Mutating a minibinder against a DUF2384 domain-containing protein

The starting design was a 65-residue helical minibinder, modelled against a DUF2384 domain-containing protein from Hyphomicrobiales. It sat with its first helix across the target, while the end of its third helix and the following loop rested beside a target loop. All structures and outcomes here are computed predictions, with no experimental check.

Target sequence: MSNLARKQTADNLRGRAGILAEAEAAALSGSALRLAPSRVKAALAPHFDANEIESVVAPHRTLQRRVARGEALTEDESDRAVRLARIADHAERVFGDSDKAGRWLRKPVPALHGRTPVELLQTETGARKVEDELIRIDHGIFG

Starting binder sequence: SEELERIQSDRLYYLSVKYDILGGDEETKQQIIALIREMRPDLARELIRIYALSEEAADFFISKV

The two are predicted to dock like this:
């Protein structure tokens, strides 16, 4: 991996952390969260491709339109982006490595009935199941 | 049986995750080797490829089947 690619990945991961911090602050203050589409795309790029982002956050045409017009995502779209960011962040903490986390997100998991974590992130319930599995892995290894 | 193979599959998954997280600890390595030697060889090879988080780990364990 080139030095430029490493810098870009580090910048993207810092942007993800910033989005998660903003989401927490908004929740604790009762404020609306409305994220810029370009921030979301950059923050999620280390672990999610465009199709995965578009299937969860907002359709392709909607994202393109918002970027072109400088419009923020809606609250609901922003919450779905935070869902992806939170799961990626959690997986990285459990596995201690961004590449390991990314690979795990795409592998069938028996406790998830053979589905991949990425597939389950389409819904809040699916994401909760993915988080439960990450918690089990974390506690099973260190408990 | 199908039930035995499900139990073996679940156990191999969690041991593979543990092995990767712990950085290749010897105890977990030996548990995986013992398990895959009890499994049907084609199933063991298939699941090792699916569950291993690295090519190096997959190659090593497949060599032990």
């Amino acid at each position: 991996m080139s030095n430029l690619a490493r810098k870009q990945t580090a910048d993207n991961l810092r942007g993800r952390a910033g989005i998660l911090a903003e989401a927490e602050a908004a929740a604790l203050s009762g404020s609306a969260l409305r994220l810029a589409p370009s921030r979301v795309k950059a923050a999620l790029a280390p672990h999610f491709d465009a199709n995965e982002i578009e299937s969860v956050v907002a359709p392709h045409r909607t994202l393109q339109r918002r970027v072109a017009r400088g419009e923020a995502l809606t609250e609901d779209e922003s919450d779905r982006a935070v869902r992806l960011a939170r799961i990626a962040d959690h997986a990285e903490r459990v596995f201690g490595d961004s590449d390991k986390a990314g690979r795990w997100l795409r592998k069938p998991v028996p406790a998830l009935h053979g589905r991949t974590p990425v597939e389950l992130l389409q819904t809040e319930t699916g994401a909760r199941k993915v988080e439960d599995e990450l918690i089990r892995i974390d506690h099973g290894i260190f408990g | 049986s199908e039930e035995l193979e499900r139990i073996q599959s679940d156990r191999l998954y969690y041991l593979s995750v543990k092995y990767d997280i712990l950085g290749g600890d010897e105890e977990t390595k030996q548990q995986i080797i013992a398990l895959i030697r009890e499994m049907r060889p084609d199933l063991a090879r298939e699941l090792i490829r699916i569950y291993a988080l690295s090519e190096e780990a997959a190659d090593f364990f497949i060599s032990k089947v």

On the binder's first helix, Tyr13 and Tyr14 hydrogen-bonded to target Glu133, and Asp20 met target Lys100. Binder Val17, Lys18, Ile21 and Leu22 covered a hydrophobic patch made of target Phe95, Ile137, Ile141 and Phe142. Binder residues 50 to 53 lay mostly along the target stretch from Arg103 to Pro110. Every mutation below was made in the binder, on the running best at the time.

The first mutant was Tyr13Leu. The tyrosine had hydrogen-bonded to target Trp104 and Glu133 while resting against Val109 and Pro110. The predicted verdict was reduced binding, and the mutant could not be placed on the target with confidence. Leucine has neither the hydroxyl nor the flat ring, so it probably could not serve this partly polar, partly greasy site.

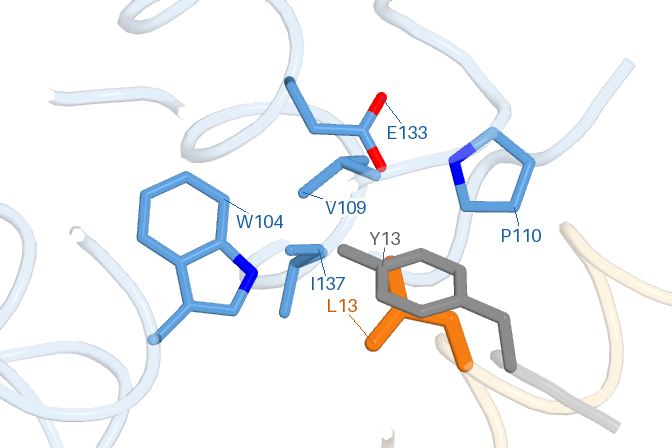
Tyr13Leu, with the old side chain in gray, the new one in orange, and target Trp104, Val109, Pro110, Glu133 and Ile137 in blue. Only one of the repeated predictions is pictured each time, with dashes for its possible hydrogen bonds; only those that persist from model to model count as bonds in the text.

Lys18Arg changed a first-helix residue that leaned on target Ile141. Computationally, this mutant bound comparably to the running best, and the lysine stayed. Arginine leaned on Ile141 too, and elsewhere binder Arg49 picked up a backbone hydrogen bond to target Lys107. Both side chains have a hydrocarbon stem below a positive tip, which may be why either suited the isoleucine.

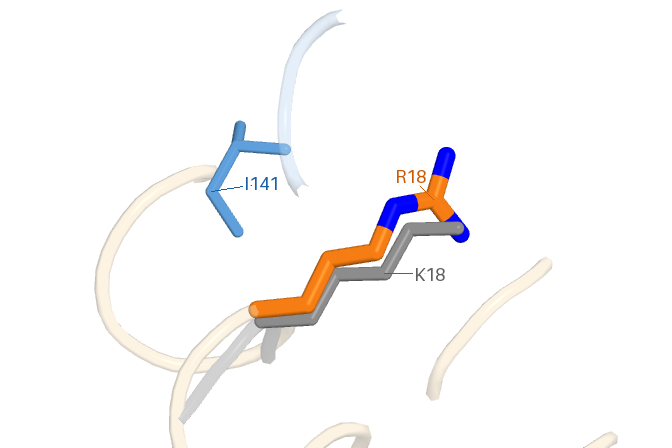
Lys18Arg beside target Ile141.

Asp20Arg reversed the charge of a first-helix residue that lay against target Lys100 and made a backbone hydrogen bond to it. Relative to the running best, modelled affinity was lowered. No reliable bound arrangement emerged, but a long positive side chain would plausibly be unwelcome so near target Lys100 and Arg103.

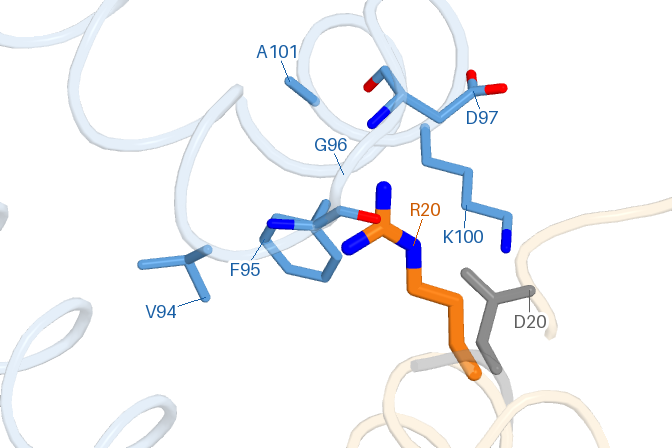
Asp20Arg laid onto the earlier design's pose, with target Val94, Phe95, Asp97 and Lys100 among the residues drawn.

Asp20Pro replaced the same aspartate, the partner of target Lys100, with a small neutral ring. With this mutation, affinity was expected to stay put, and the aspartate was kept. Proline still touched Lys100 but lacked the backbone hydrogen bond. Binder Ile21 also lost touch with target Ile141, and binder Leu53 lost its backbone hydrogen bond to target Arg103. The negative charge therefore seemed dispensable at this stage, suggesting that arginine had suffered from its own charge or bulk.

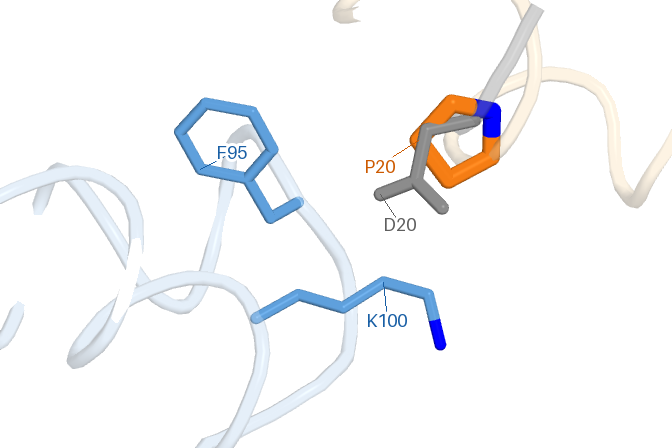
Asp20Pro next to target Phe95 and Lys100.

Arg11Ile altered a first-helix position with no consistent target contact. The computed verdict was essentially unchanged binding, so the mutation was not taken up. Isoleucine found no steady partner either, and a hydrophobic side chain presumably earns little when it has no target surface to cover.

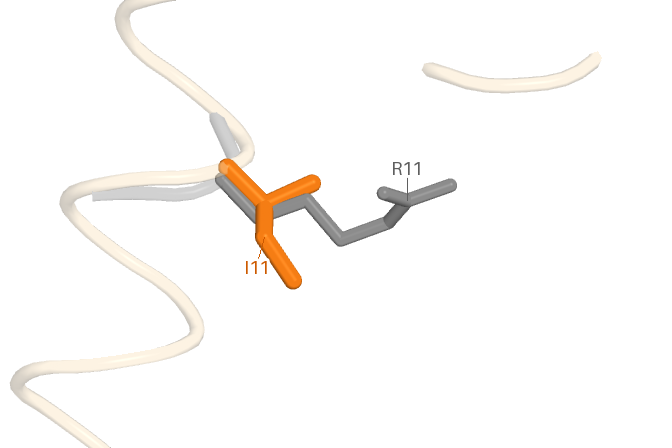
Arg11Ile, with no target residue near enough to be drawn.

Leu53Pro fell in the loop after the third helix, where leucine had packed against target Phe95 and Trp104 and made a backbone hydrogen bond to Arg103. Computationally, the mutant bound far more favorably than the running best, and it took over that role. Proline kept the bond to Arg103 and gave up the aromatic packing, while binder Tyr51 gained a backbone hydrogen bond to target Lys107. Proline restricts backbone rotation, so it may have held the loop in a shape that suited the target well enough to outweigh the lost packing.

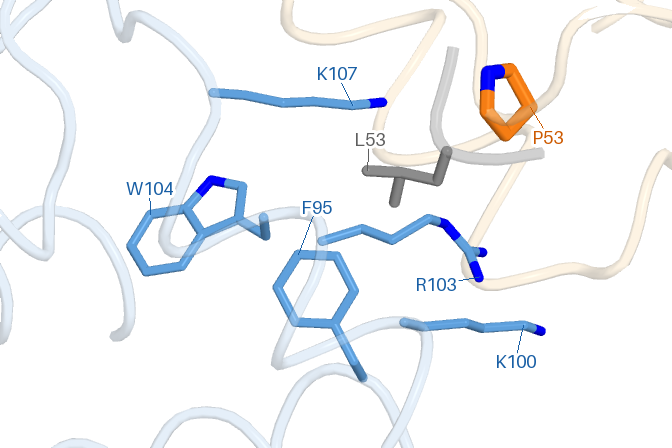
Leu53Pro with target Phe95, Lys100, Arg103, Trp104 and Lys107.

Asp10Thr changed a first-helix residue that only grazed target Pro110. Relative to the running best, predicted affinity was raised, and Thr10 was carried forward along with Pro53. Threonine's contact with Pro110 was just as faint, so the contacts did not explain the gain. One possibility is that a neutral side chain costs less than a carboxylate to shield from water beside a nonpolar ring.

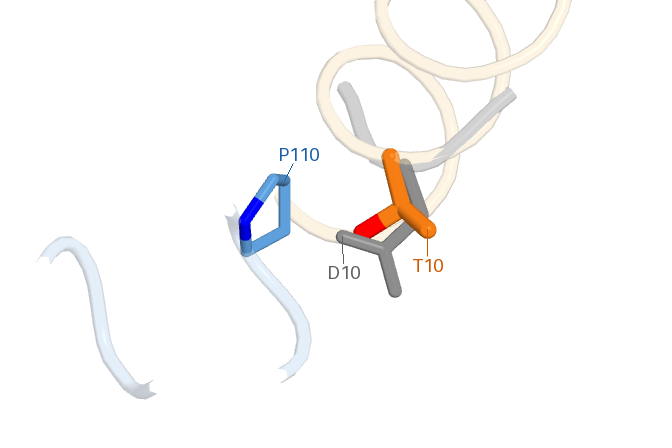
Asp10Thr near target Pro110.

Ile21Phe put an aromatic ring late in the first helix, where isoleucine had nestled against target Phe95 and Ile141. With this change, affinity was expected to fall sharply, and the mutant had no convincing placement on the target. Phenylalanine is also hydrophobic, so the likely problem was shape, with the longer, rigid ring crowding a space that fitted isoleucine.

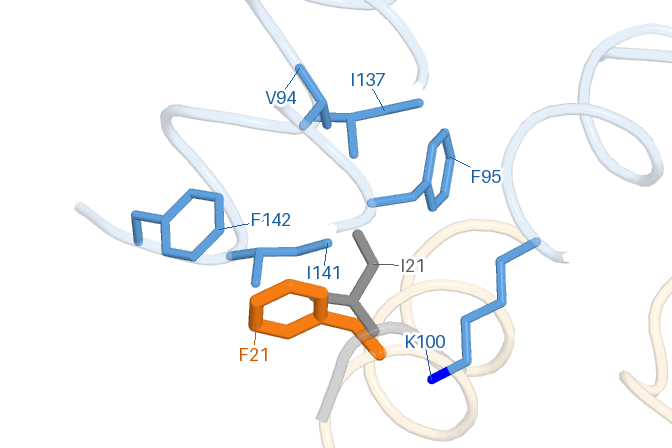
Ile21Phe among target Val94, Phe95, Lys100, Ile137, Ile141 and Phe142.

Tyr13Met returned to the tyrosine that hydrogen-bonded to target Trp104 and Glu133 and lay on Val109 and Pro110. The predicted verdict was greatly reduced binding. Methionine still lay on Val109 and Pro110 and reached target Ile137, but the hydrogen bonds were gone. Binder Val17 came away from Ile137, binder Ala52 lost its backbone bond to target Lys107, and a salt bridge that binder Asp20 had by then formed with target Arg103 moved to Lys100. New packing of binder Ser9 on target Pro110 and binder Ile50 on target Lys107 did not compensate. Nonpolar contact apparently could not stand in for tyrosine's ring and hydroxyl.

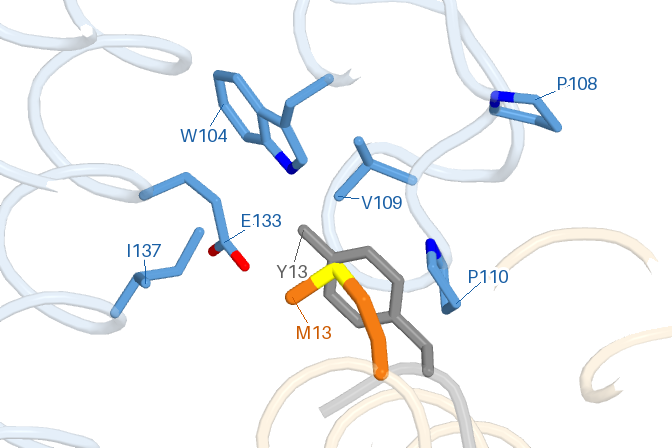
Tyr13Met with target Trp104, Pro108, Val109, Pro110, Glu133 and Ile137.

Ile21Tyr again replaced the isoleucine that sat against target Phe95 and Ile141. Computationally, this binder compared very unfavorably with the running best, and its position on the target was uncertain. Tyrosine shares phenylalanine's bulk and adds a hydroxyl that needs a partner. Since both rings fared so poorly, size and shape seemed a likelier cause than the hydroxyl.

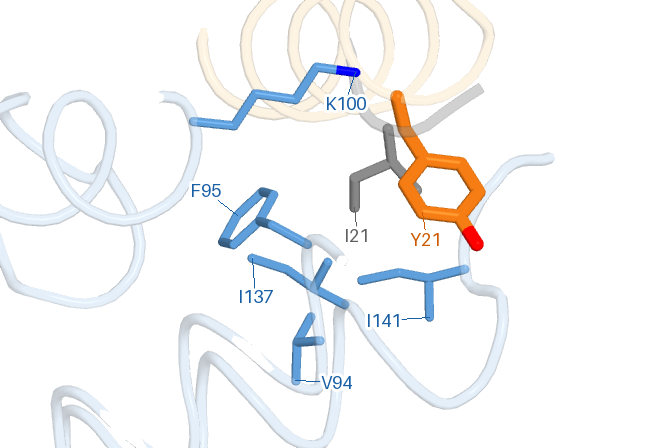
Ile21Tyr among target Val94, Phe95, Lys100, Ile137 and Ile141.

Thr10Tyr enlarged the residue that just brushed target Pro110. Modelled affinity was neither clearly raised nor lowered, and threonine remained. Tyrosine hydrogen-bonded to the backbone of Pro110 and covered both that residue and target Ala111, while binder Tyr14 gained contact with target Phe142. The added contacts may only have repaid the cost of fixing a large side chain in place at the rim of the interface.

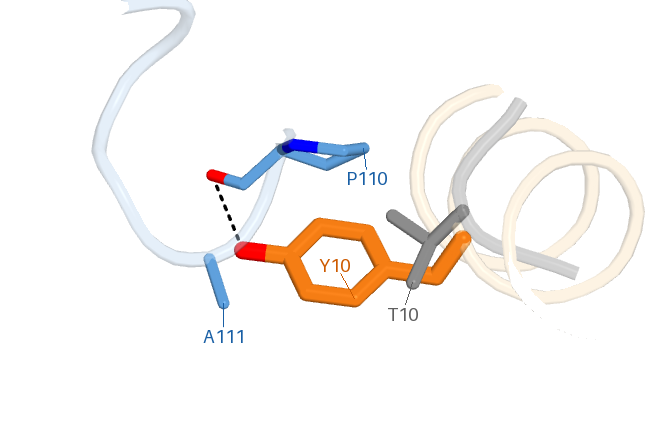
Thr10Tyr beside target Pro110 and Ala111.

Thr10Glu swapped the same threonine, with its light touch on target Pro110, for an acid. Affinity was predicted to decrease. Glutamate made fuller contact with Pro110, but a proline ring offers nothing to balance a charge. With aspartate and glutamate both behind threonine, and tyrosine level with it, the simplest reading was that this position disfavored negative charge and cared little about size.

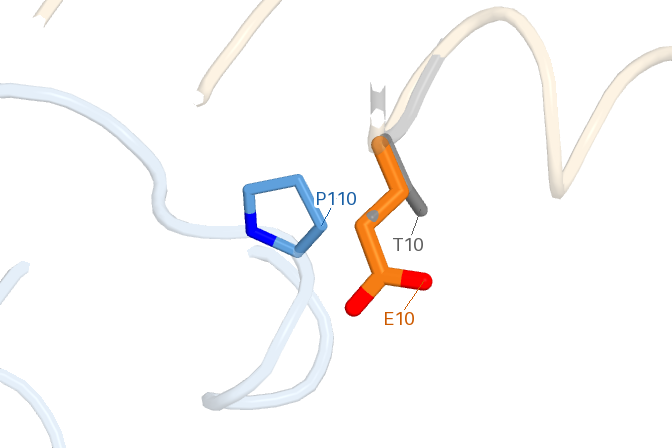
Thr10Glu beside target Pro110.

Ile50Asp came near the end of the third helix, where isoleucine had rested on target Pro108. The computed verdict was much weaker binding. Aspartate stayed against Pro108, and binder Tyr14 gained a hydrogen bond to target Arg136. The contact at position 50 had thus survived with different chemistry, and pressing a carboxylate against a nonpolar ring probably replaced a hydrophobic gain with a penalty for shedding water.

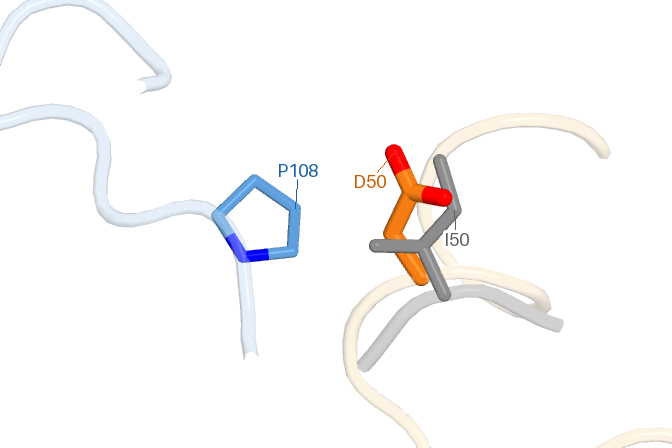
Ile50Asp next to target Pro108.

Tyr13Lys put a flexible, positive side chain in place of the tyrosine that linked target Trp104 and Glu133 and touched Val109 and Pro110. Computationally, the mutant bound far less favorably than the running best, with no trustworthy pose to inspect. Lysine could in principle pair with Glu133, but its charged amine cannot accept a hydrogen bond from tryptophan. Like leucine and methionine, it lacked the ring-mounted hydroxyl that this site appeared to prefer.

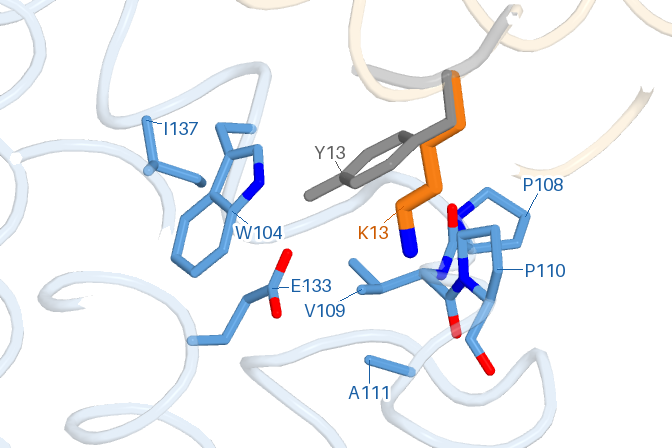
Tyr13Lys laid onto the earlier design's pose, with target Trp104, Val109, Pro110 and Glu133 among the residues drawn.

Val17Phe changed the first-helix residue one turn along from Tyr13, which had been tucked against target Phe95 and Ile137. Relative to the running best, predicted affinity was greatly lowered, and no dependable complex emerged. Valine sat in the middle of the binding face, where a much larger side chain would probably prop the helix away from the target.

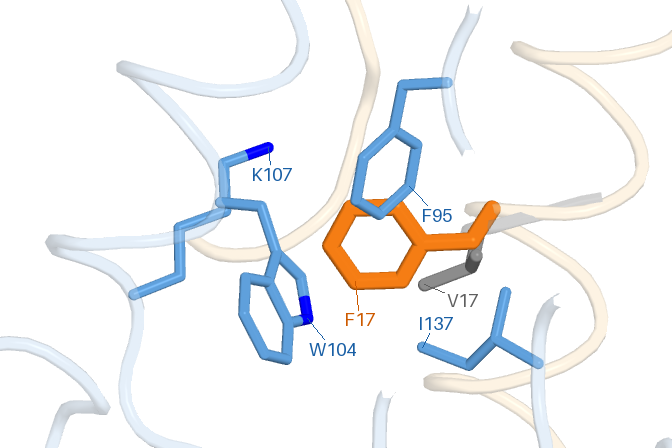
Val17Phe with target Phe95, Trp104, Lys107 and Ile137.

Tyr51Leu altered the end of the third helix, where tyrosine lay against target Pro110 and made a backbone hydrogen bond to Lys107. With this mutation, affinity was expected to drop steeply. Leucine preserved the backbone bond but no longer reached Pro110. Aromatic rings stack well on proline, so the loss suggested that the side chain's fit against this target loop mattered in its own right.

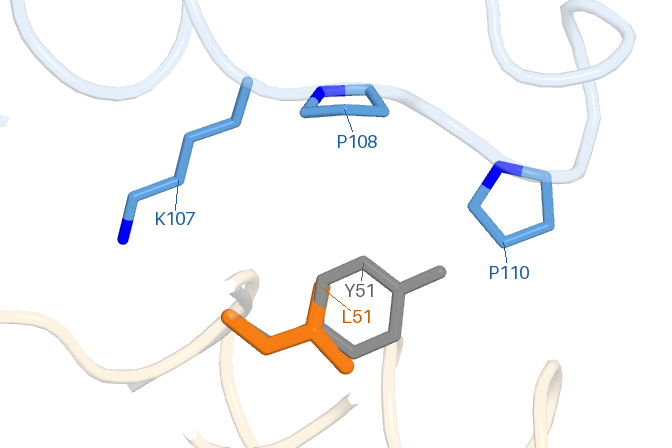
Tyr51Leu alongside target Lys107, Pro108 and Pro110.

Ile62Leu was in the fourth helix, at a position without any lasting target contact. The predicted verdict was improved binding, and Leu62 joined Thr10 and Pro53 in the running best. Leucine did not engage the target either, but binder Tyr51 traded its packing on target Pro110 for a hydrogen bond to the backbone of Pro108. A change in the binder's internal packing may have adjusted how the third helix was presented, though the contacts did not establish that link.

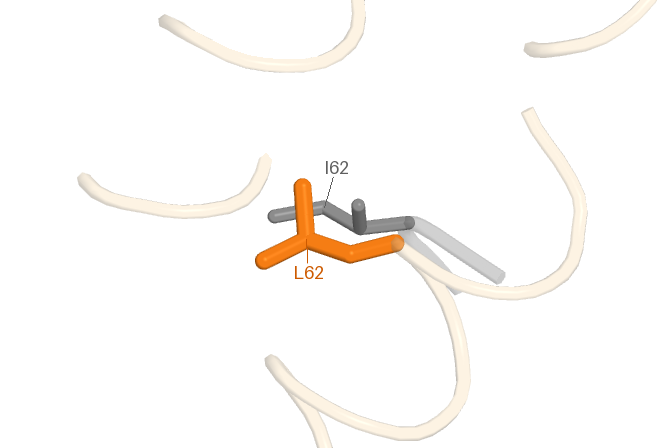
Ile62Leu, with no target residue close enough to appear.

Ala34Glu added a charge to the second helix, where alanine had no steady contact with the target. Computationally, this binder performed about as well as the running best, and alanine was retained. Glutamate also stayed out of the interface, presumably with its charge in water.

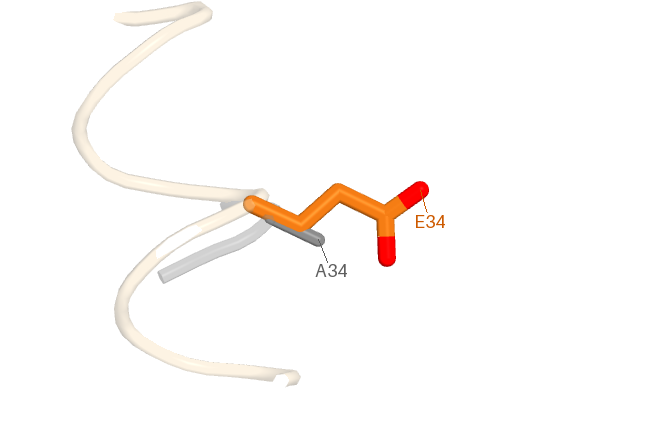
Ala34Glu, with no target residue within drawing range.

Pro53Trp replaced the loop proline that made a backbone hydrogen bond to target Arg103. Relative to the running best, modelled affinity was lowered by a wide margin. Tryptophan only skimmed target Arg103 and Lys107, and the backbone bond disappeared. Binder Asp20 also lost its salt bridge to Arg103, and binder Tyr51 its bond to the backbone of target Pro108. Proline had now outdone both leucine and tryptophan, consistent with a loop that benefited more from a compact, constrained residue than from hydrophobic bulk.

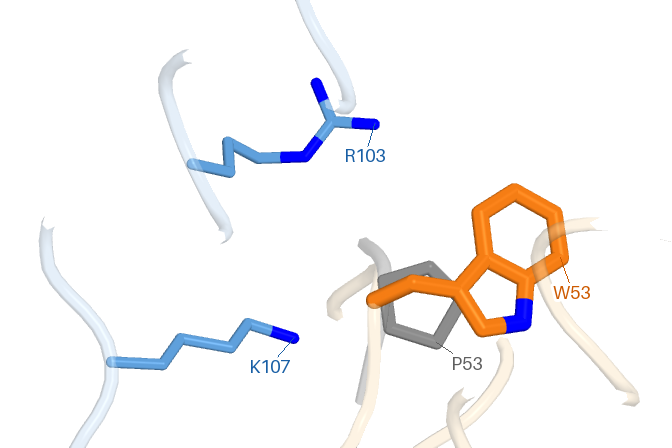
Pro53Trp near target Arg103 and Lys107.

The best design overall carried Asp10Thr, Leu53Pro and Ile62Leu. It was predicted to bind far better than the starting design, and its interface was modelled with confidence.

Final binder sequence: SEELERIQSTRLYYLSVKYDILGGDEETKQQIIALIREMRPDLARELIRIYAPSEEAADFFLSKV

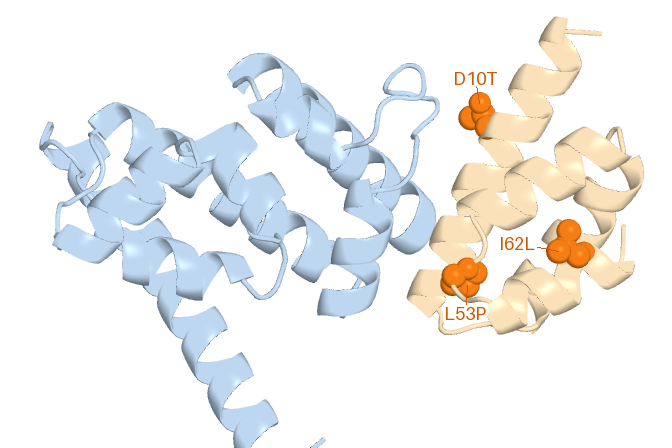
The whole final complex, with the target in pale blue, the binder in pale orange and the side chains of Asp10Thr, Leu53Pro and Ile62Leu as orange spheres.

For this target, the predictions favored a first helix with tyrosine at binder position 13, hydrogen-bonding to target Trp104 and Glu133, and compact branched residues, Val17 and Ile21, on the patch around target Phe95. Leucine, methionine and lysine were poor substitutes at 13, as were the aromatic rings tried at 17 and 21. Binder Tyr14 also bonded to target Glu133, though no mutant tested its importance. Position 10 did best with a neutral side chain, threonine or tyrosine, beside target Pro110. Position 18 accepted lysine or arginine, while position 20 accepted aspartate or proline but not arginine.

Along the target stretch from Arg103 to Pro110, the predictions favored a hydrophobic Ile50, an aromatic Tyr51 and a compact, rigid Pro53 in the binder, with Leu62 apparently helping from outside the interface. The main things they argued against were acids beside target Pro108 and Pro110, a long positive side chain beside target Lys100, the loss of Tyr13 or Tyr51, and extra bulk at binder positions 17, 21 and 53.